# Side-chain replacements at an antibody interface with a fungal protein

The starting design is an antibody Fv modelled against a largely helical surface of an Aspergillaceae protein, annotated as a primosomal protein N' 3' DNA-binding domain-containing protein.

Target sequence: MTYNLSIEVFGPGDSPTHRSHWGFMINKPGNLEFGDLLQVEVIDSDRLWYGFAPRYATKIIDKAAVGMCKIADLTSQQRHDVIKVIEKVPAPRDSIGRCQDWTFDALLSLEIEELVPSGTSEFWKGMIGRPAREVAAACGTKWTAF

Starting design: VH: QVQLQESGPGLVKPSETLSLTCTVSGFPVSLQHLHWVRQAPGKGLEWLGVIYHSGKTDYNTPFTSRLTISVDTSKNQFSLKLSSVTAADTAVYYCARRASLSLKHWGQGTLVTVSS VL: EIVLTQSPDFQSVTPKEKVTITCRASQSVDSYLHWYQQKPDQSPKLLIKHASELQSGIPSRFSGSGSGTDFTLTINSLEAEDAATYYCQQSESDLWTFGQGTKLEIK

Predicted starting complex, target first:
């Protein structure tokens, strides 16, 4: 059994102060209805603190979702490895880091474990703060628009 | 090609600090999770600890008060310091790189003997 | 701490025979159980990761099975170069542990 691993992008991210939200989406090829979303969400808006907030067997497409960019094929074992690695990446608690910064840290950890292709973390580091339309253009054929 | 090579003194006196260095080639130490494992003569493998790419460390419980693992990015090395050694610390020491939550690459090992 | 207990500690085996080594964990490690081979005077070498995934370059006579607490390494048709000590290791917890080892010798 194989799975797709993607970065899912929520919101247009049209200004530097209103970035898109990013999360990891794991779904079976051909199933655009449900998947596992691995992400962080704000738990204290005054301090800008985040917490790990996974949503398993959740709808992939919702009102905020713009699209997703496929970053890897996973075996069933690699899917478990991805979840185990990502859940241990510390959520931002320095009042500076946001969800995109956490996504980069998680990608680096995945790349170190050889669960995503070499260069993946560097690509997404360059996407931090960019509008979703620019992220989609940069992803090219790996992008699935919603 | 990833290569790891341990270096350090082969003999350390009791109560002193054992200090070892692992020189890494083929990848930056700042982008890896790096482990130390040891093996006393005729005995099994013992995991000592890990330094993550972030600089965070996890140490095996018996070593939490004596063990320090650190990184020198300018030399592409990481190191182990074990304080207050006794004869029980005599072992071959290995450095290793993890991938897929297992130890994929190992150094050749270096014997450290603790003796007066 | 998750204790890994291997069986047997030692086995003398004839070439071409099937060899089975077991590893039991004191609590579930899911699939995060790995097998290493260590030949005399050499560093350990990863044989199998995640209980059953054979590493590139390892002969197909090696296989692994199990999940949770009970795991098996099998060598089908033992060869002389397989004389070594075999270790299981778990990475389920943040504190990694090894089994005590199983030494195989050729008769």
């Amino acid at each position: 059994m194989t799975y797709n691993l993607s970065i899912e992008v929520f919101g247009p991210g049209d200004s530097p102060t209103h970035r898109s939200h990013w999360g990891f989406m794991i779904n079976k090829p051909g199933n655009l209805e449900f998947g596992d979303l691995l992400q962080v969400e704000v738990i204290d808006s005054d301090r800008l603190w985040y917490g790990f907030a996974p949503r398993y067997a959740t709808k992939i497409i919702d009102k905020a979702a713009v699209g997703m960019c496929k970053i890897a094929d996973l075996t069933s074992q690699q899917r478990h490895d991805v979840i185990k690695v990502i859940e241990k990446v510390p959520a931002p608690r320095d009042s500076i880091g946001r969800c995109q910064d956490w996504t980069f840290d998680a990608l680096l950890s995945l790349e170190i474990e050889e669960l995503v292709p070499s260069g993946t973390s560097e690509f997404w580091k360059g996407m931090i703060g960019r509008p979703a339309r620019e992220v989609a253009a940069a992803c090219g054929t790996k992008w699935t628009a919603f | 090609q990833v290569q790891l090579q341990e270096s350090g003194p082969g003999l350390v006196k009791p109560s002193e600090t054992l200090s070892l260095t692992c020189t890494v080639s083929g990848f930056p130490v700042s982008l890896q999770h790096l482990h130390w494992v040891r093996q006393a003569p005729g005995k099994g493998l013992e995991w000592l600890g890990v330094i993550y790419h972030s600089g965070k460390t996890d140490y095996n419980t018996p070593f939490t008060s004596r063990l320090t693992i650190s990184v020198d990015t300018s030399k592409n090395q990481f190191s182990l310091k074990l304080s207050s050694v006794t004869a029980a610390d005599t072992a071959v020491y290995y450095c290793a790189r993890r991938a897929s939550l297992s130890l994929k690459h190992w150094g050749q090992g270096t014997l450290v003997t603790v003796s007066s | 701490e998750i204790v890994l207990t291997q069986s047997p500690d030692f086995q003398s085996v004839t070439p071409k025979e099937k060899v089975t080594i077991t590893c039991r964990a004191s609590q579930s490690v899911d699939s995060y159980l790995h097998w290493y081979q260590q030949k005399p005077d050499q560093s350990p070498k990863l044989l199998i990761k995640h209980a059953s995934e054979l590493q590139s370059g390892i002969p197909s006579r090696f296989s692994g099975s199990g999940s949770g607490t009970d795991f098996t390494l099998t060598i089908n048709s033992l060869e002389a170069e397989d004389a070594a000590t075999y270790y299981c290791q778990q990475s389920e917890s943040d504190l990694w542990t090894f089994g005590q080892g199983t030494k195989l010798e050729i008769k």

Numbering is sequential along each chain. Antibody residues are marked VH or VL, and all others belong to the target.

VH Leu31, VH His33 and VH His53 cover a hydrophobic patch formed by Leu108 and Ile112. In CDR-H3, VH Arg98 forms a salt bridge with Glu113, while VH Arg97 and VH Lys104 pair with Glu114. VL lies along the helical stretch from Gln77 to Lys88. All structures and outcomes are computed, and none is confirmed by experiment.

## 1. VH position 98

The binding prediction for glutamine in place of VH Arg98 is a loss. Arginine lies against Glu113 and pairs with its charge, whereas the variant cannot be placed reliably. The salt bridge may help anchor this particular sequence, and the starting design remains the current lead.

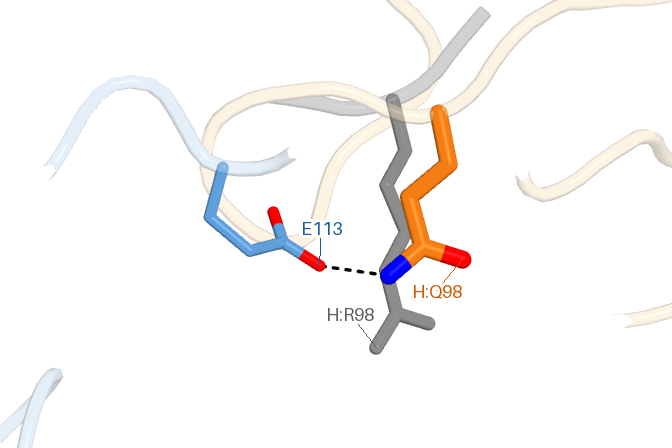
Glutamine (orange) in place of VH Arg98 (gray), with target Glu113 (blue). These views use one predicted model apiece and draw its polar contacts as dashes; some don't hold up in repeat predictions, and the text doesn't count them.

## 2. VL position 53

With histidine in place of VL Glu53, predicted binding is worse. The glutamate rests against Gln77 from CDR-L2. The variant has no dependable pose to explain the loss, and glutamate stays.

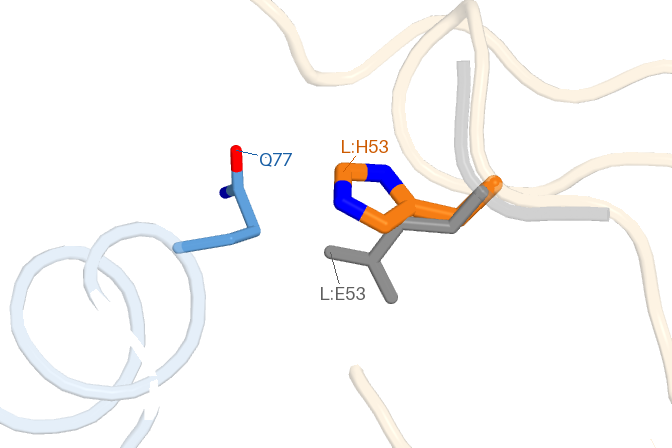
Histidine in place of VL Glu53, with target Gln77.

## 3. VH position 33

The variant with asparagine in place of VH His33 trails the current lead in predicted binding. The histidine ring in CDR-H1 contacts Ile112. A smaller amide may cover that hydrophobic side chain poorly, although the variant's pose is too uncertain to show this.

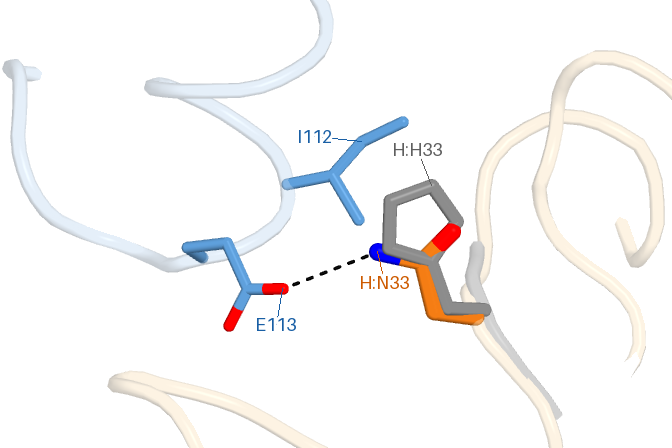
Asparagine in place of VH His33, with target Ile112 and Glu113.

## 4. VH position 31

The binding prediction for lysine in place of VH Leu31 is a large gain. Lysine preserves leucine's contact with Leu108 and adds a salt bridge to Glu122. Elsewhere, VH His53 engages Asp105 and VH Ser100 hydrogen-bonds to Glu114, while VH Arg97 and VH Ala99 release Glu114 and VH Leu101 leaves Lys84.

The benefit could come from a more polar side chain or from this wider adjustment, so the salt bridge need not be the cause. This variant becomes the current lead.

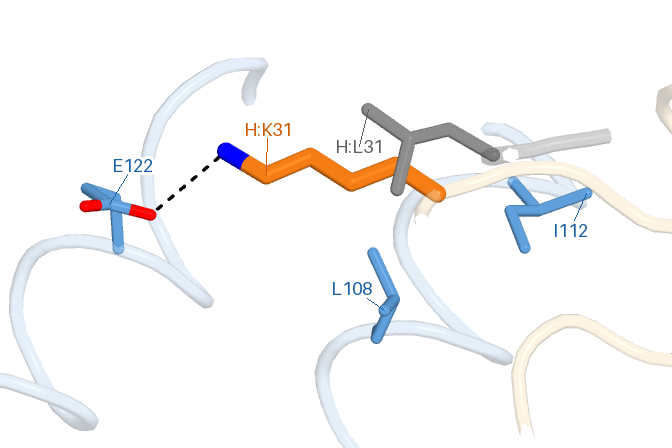
Lysine in place of VH Leu31, with target Leu108, Ile112 and Glu122.

## 5. VH position 33

With phenylalanine in place of VH His33, predicted binding is essentially unaffected. The larger ring keeps Ile112 and reaches Ser109 and Glu113, and the CDR-H3 contacts just lost return. However, VH His53 gives up Asp105 and its hydrogen bond to Ser109. These changes may cancel, and histidine stays.

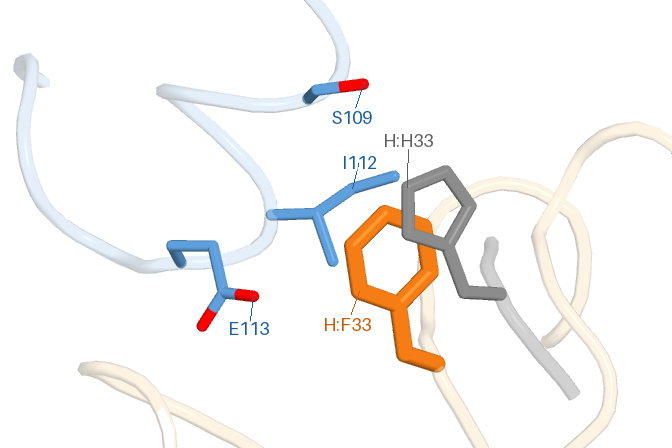
Phenylalanine in place of VH His33, with target Ser109, Ile112 and Glu113.

## 6. VH position 100

The variant with asparagine in place of VH Ser100 surpasses the current lead in predicted binding. Asparagine keeps serine's hydrogen bonds to Glu113 and Glu114 and also packs against Glu114. The longer polar side chain seems to fit this acidic site more closely, and it is carried forward.

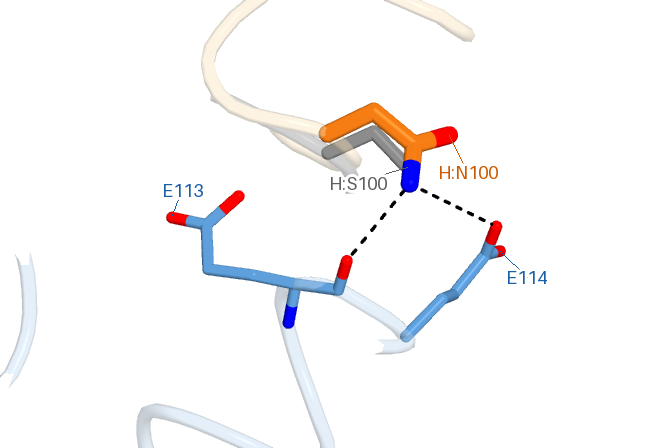
Asparagine in place of VH Ser100, with target Glu113 and Glu114.

## 7. VH positions 98 and 104

The binding prediction for lysine in place of VH Arg98, together with tyrosine in place of VH Lys104, is a large loss. The original residues form salt bridges with Glu113 and Glu114, respectively. No reliable pose emerges, and neither replacement can be blamed separately. Both are discarded.

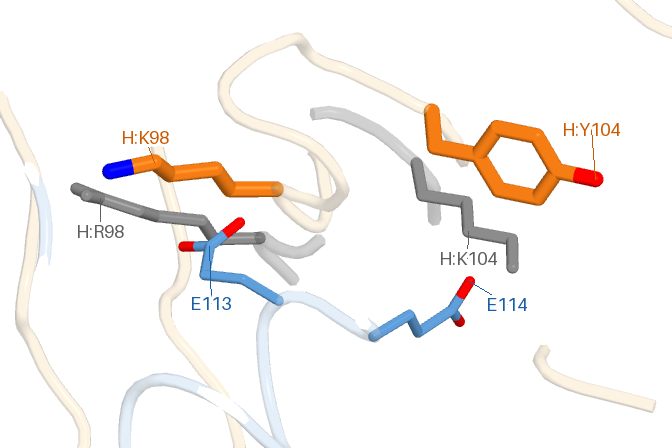
Lysine in place of VH Arg98 and tyrosine in place of VH Lys104, with target Glu113 and Glu114.

## 8. VH position 53

With lysine in place of VH His53, predicted binding is far worse. This CDR-H2 histidine hydrogen-bonds to Ser109 and the Asp105 backbone while nestling against Asp105, Leu108, Ser109 and Ile112. Lysine keeps most of this but exchanges the packing and backbone bond at Asp105 for a salt bridge. Charge pairing apparently cannot substitute for the fit of the compact polar ring.

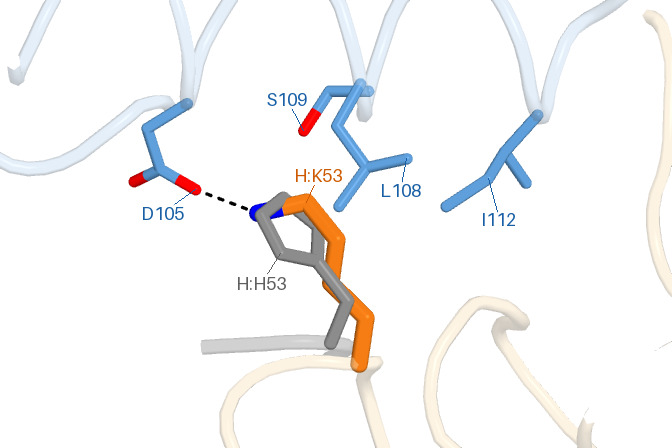
Lysine in place of VH His53, with target Asp105, Leu108, Ser109 and Ile112.

## 9. VL positions 32 and 93

The variant with phenylalanine in place of VL Tyr32 and arginine in place of VL Ser93 falls far behind the current lead in predicted binding. Phenylalanine contacts His80 and Lys84 but lacks tyrosine's hydroxyl and loses the hydrogen bond to Asp81. Serine has no stable partner, and arginine only grazes the like-charged Lys88. VH His53 also loses Asp105. Either replacement could be responsible, and neither is kept.

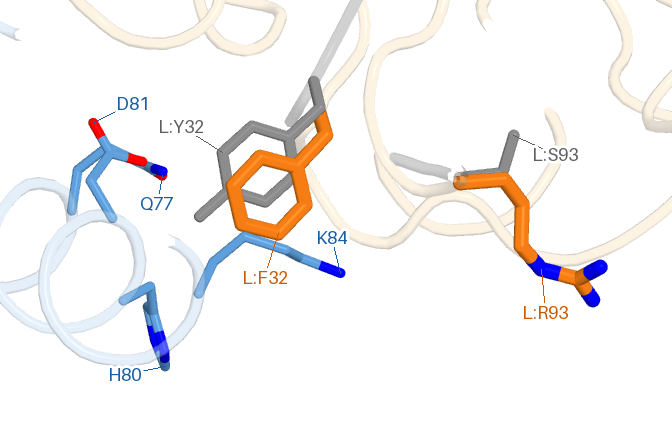
Phenylalanine in place of VL Tyr32 and arginine in place of VL Ser93, with target Gln77, His80, Asp81 and Lys84.

## 10. VH position 98 and VL position 50

The binding prediction for tyrosine in place of VH Arg98, with asparagine in place of VL His50, is a large loss. Arginine pairs with Glu113, while histidine only brushes Gln77 and Asp81. A bulky ring may suit Glu113 poorly, but the pose is uncertain and the two effects cannot be separated.

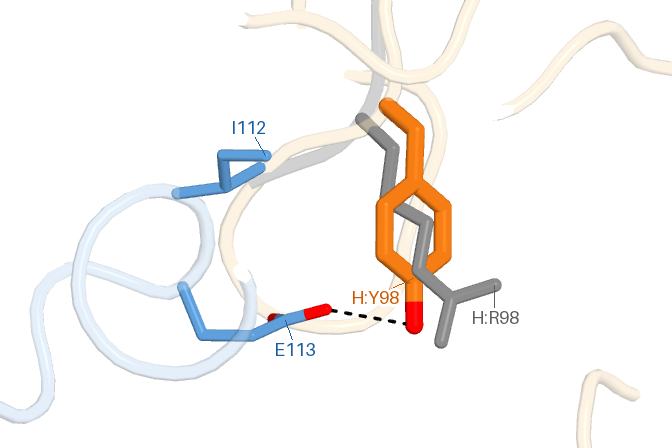
Tyrosine in place of VH Arg98, with target Ile112 and Glu113.

## 11. VH position 31

With aspartate in place of VH Lys31, predicted binding is about the same. Both residues touch Leu108, and the Glu122 salt bridge is absent from this model of the current lead. Tolerance of the reversed charge suggests that a positive side chain is unnecessary here. Lysine stays.

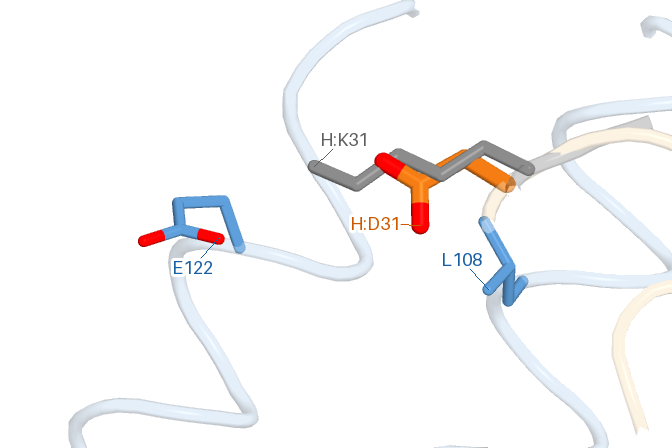
Aspartate in place of VH Lys31, with target Leu108 and Glu122.

## 12. VH position 54

The variant with threonine in place of VH Ser54 is predicted to bind better than the current lead. Serine makes no lasting contact, whereas threonine rests against Asp105. Its extra methyl group plausibly fills space beside VH His53, and the replacement is adopted.

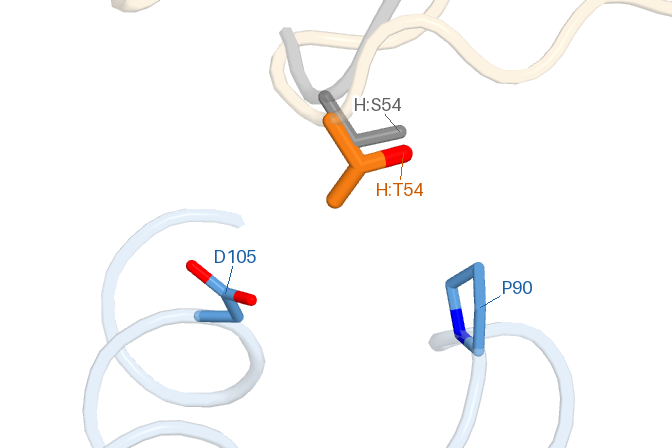
Threonine in place of VH Ser54, with target Pro90 and Asp105.

## 13. VH position 31

The binding prediction for asparagine in place of VH Lys31 is little change. Lysine does reach Glu122 in the current lead, and asparagine retains only the Leu108 contact. Lysine stays, but with positive, negative and neutral residues performing alike, the earlier gain over leucine probably reflects polarity more than charge.

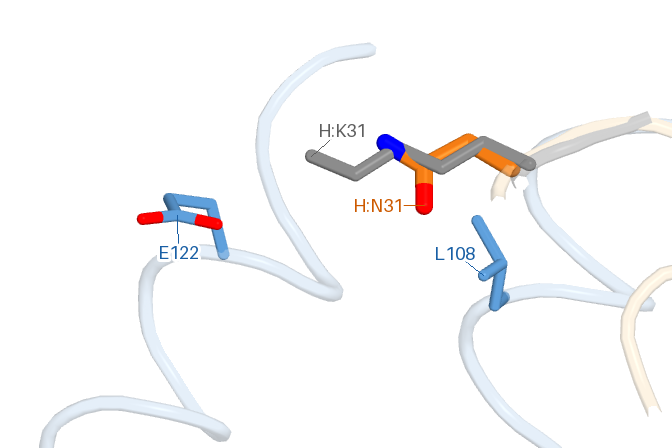
Asparagine in place of VH Lys31, with target Leu108 and Glu122.

## 14. VH positions 98 and 104

With glutamine in place of VH Arg98 and arginine in place of VH Lys104, predicted binding is better. A hydrogen bond replaces the salt bridge to Glu113, and the new arginine has no stable target contact where lysine pairs with Glu114. These contacts do not explain the gain.

The same glutamine is unfavorable in the starting design, so its effect may depend on VH Arg104 or on the intervening replacements. The pair is carried forward.

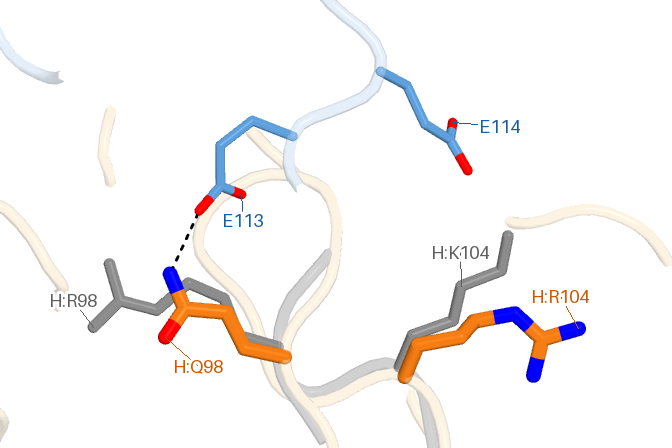
Glutamine in place of VH Arg98 and arginine in place of VH Lys104, with target Glu113 and Glu114.

## 15. VL position 31

The variant with asparagine in place of VL Ser31 resembles the current lead in predicted binding. Both hydrogen-bond to Gln77 from CDR-L1, so either small polar residue seems adequate. Serine is retained.

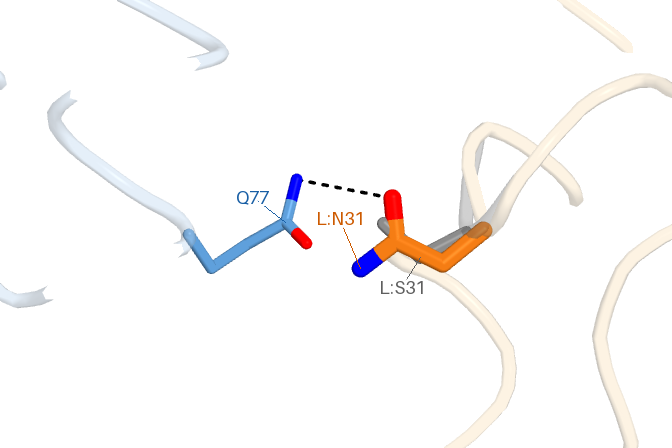
Asparagine in place of VL Ser31, with target Gln77.

## 16. VH position 53

The binding prediction for tyrosine in place of VH His53 is a large loss. Tyrosine still covers Leu108 and Ile112 but loses Asp105 and Ser109, and VH Thr54 also leaves Asp105. CDR-H3 regains some earlier contacts, although VH Asn100 loses its hydrogen bond to Glu114. As with lysine, the result suggests that histidine's close fit at Asp105 matters.

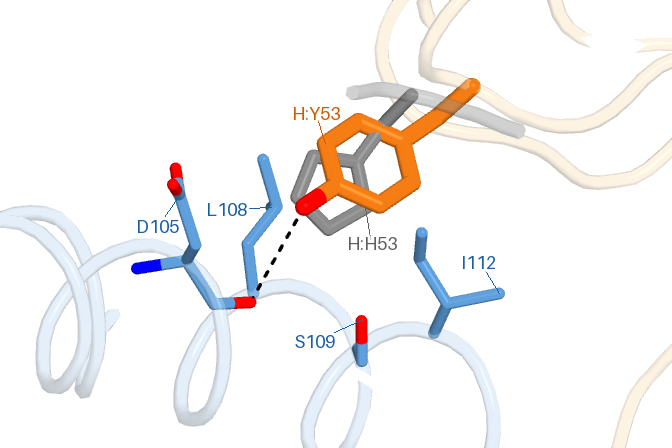
Tyrosine in place of VH His53, with target Asp105, Leu108, Ser109 and Ile112.

## The final design and the target's preferences

Variant 14 is the best overall, with a confidently modelled interface and far better predicted binding than the starting design. Its replacements all lie in VH: Lys31, Thr54, Gln98, Asn100 and Arg104.

Final design: VH: QVQLQESGPGLVKPSETLSLTCTVSGFPVSKQHLHWVRQAPGKGLEWLGVIYHTGKTDYNTPFTSRLTISVDTSKNQFSLKLSSVTAADTAVYYCARQANLSLRHWGQGTLVTVSS VL: EIVLTQSPDFQSVTPKEKVTITCRASQSVDSYLHWYQQKPDQSPKLLIKHASELQSGIPSRFSGSGSGTDFTLTINSLEAEDAATYYCQQSESDLWTFGQGTKLEIK

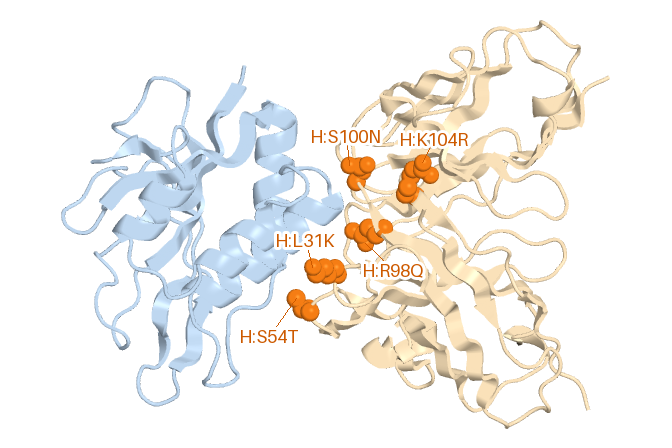
The final complex, with the target in pale blue, the antibody in pale orange and side chains that differ from the start as orange spheres.

Along the helix from Asp105 to Ile112, the predictions favor packing combined with polarity. VH His53 supplies both, supported by VH Thr54, a polar residue of any charge at VH position 31 and a ring at VH position 33. At Glu113 and Glu114, they favor hydrogen-bonding amides on CDR-H3, alongside packing by VH Leu101. VH Asn100 helps as a single replacement, while VH Gln98 is favored only with VH Arg104 in the later background.

On the VL side, the preferred model keeps a small polar residue against Gln77, VL Tyr32 against Asp81, and the unvaried VL Glu92 and VL Asp94 against Lys84 and Lys88.

The predictions argue against lysine or tyrosine at VH position 53, asparagine at VH position 33 and histidine at VL position 53. They also counsel caution at VH position 98 and VL Tyr32. Across this surface, they reward close polar fit more consistently than additional salt bridges.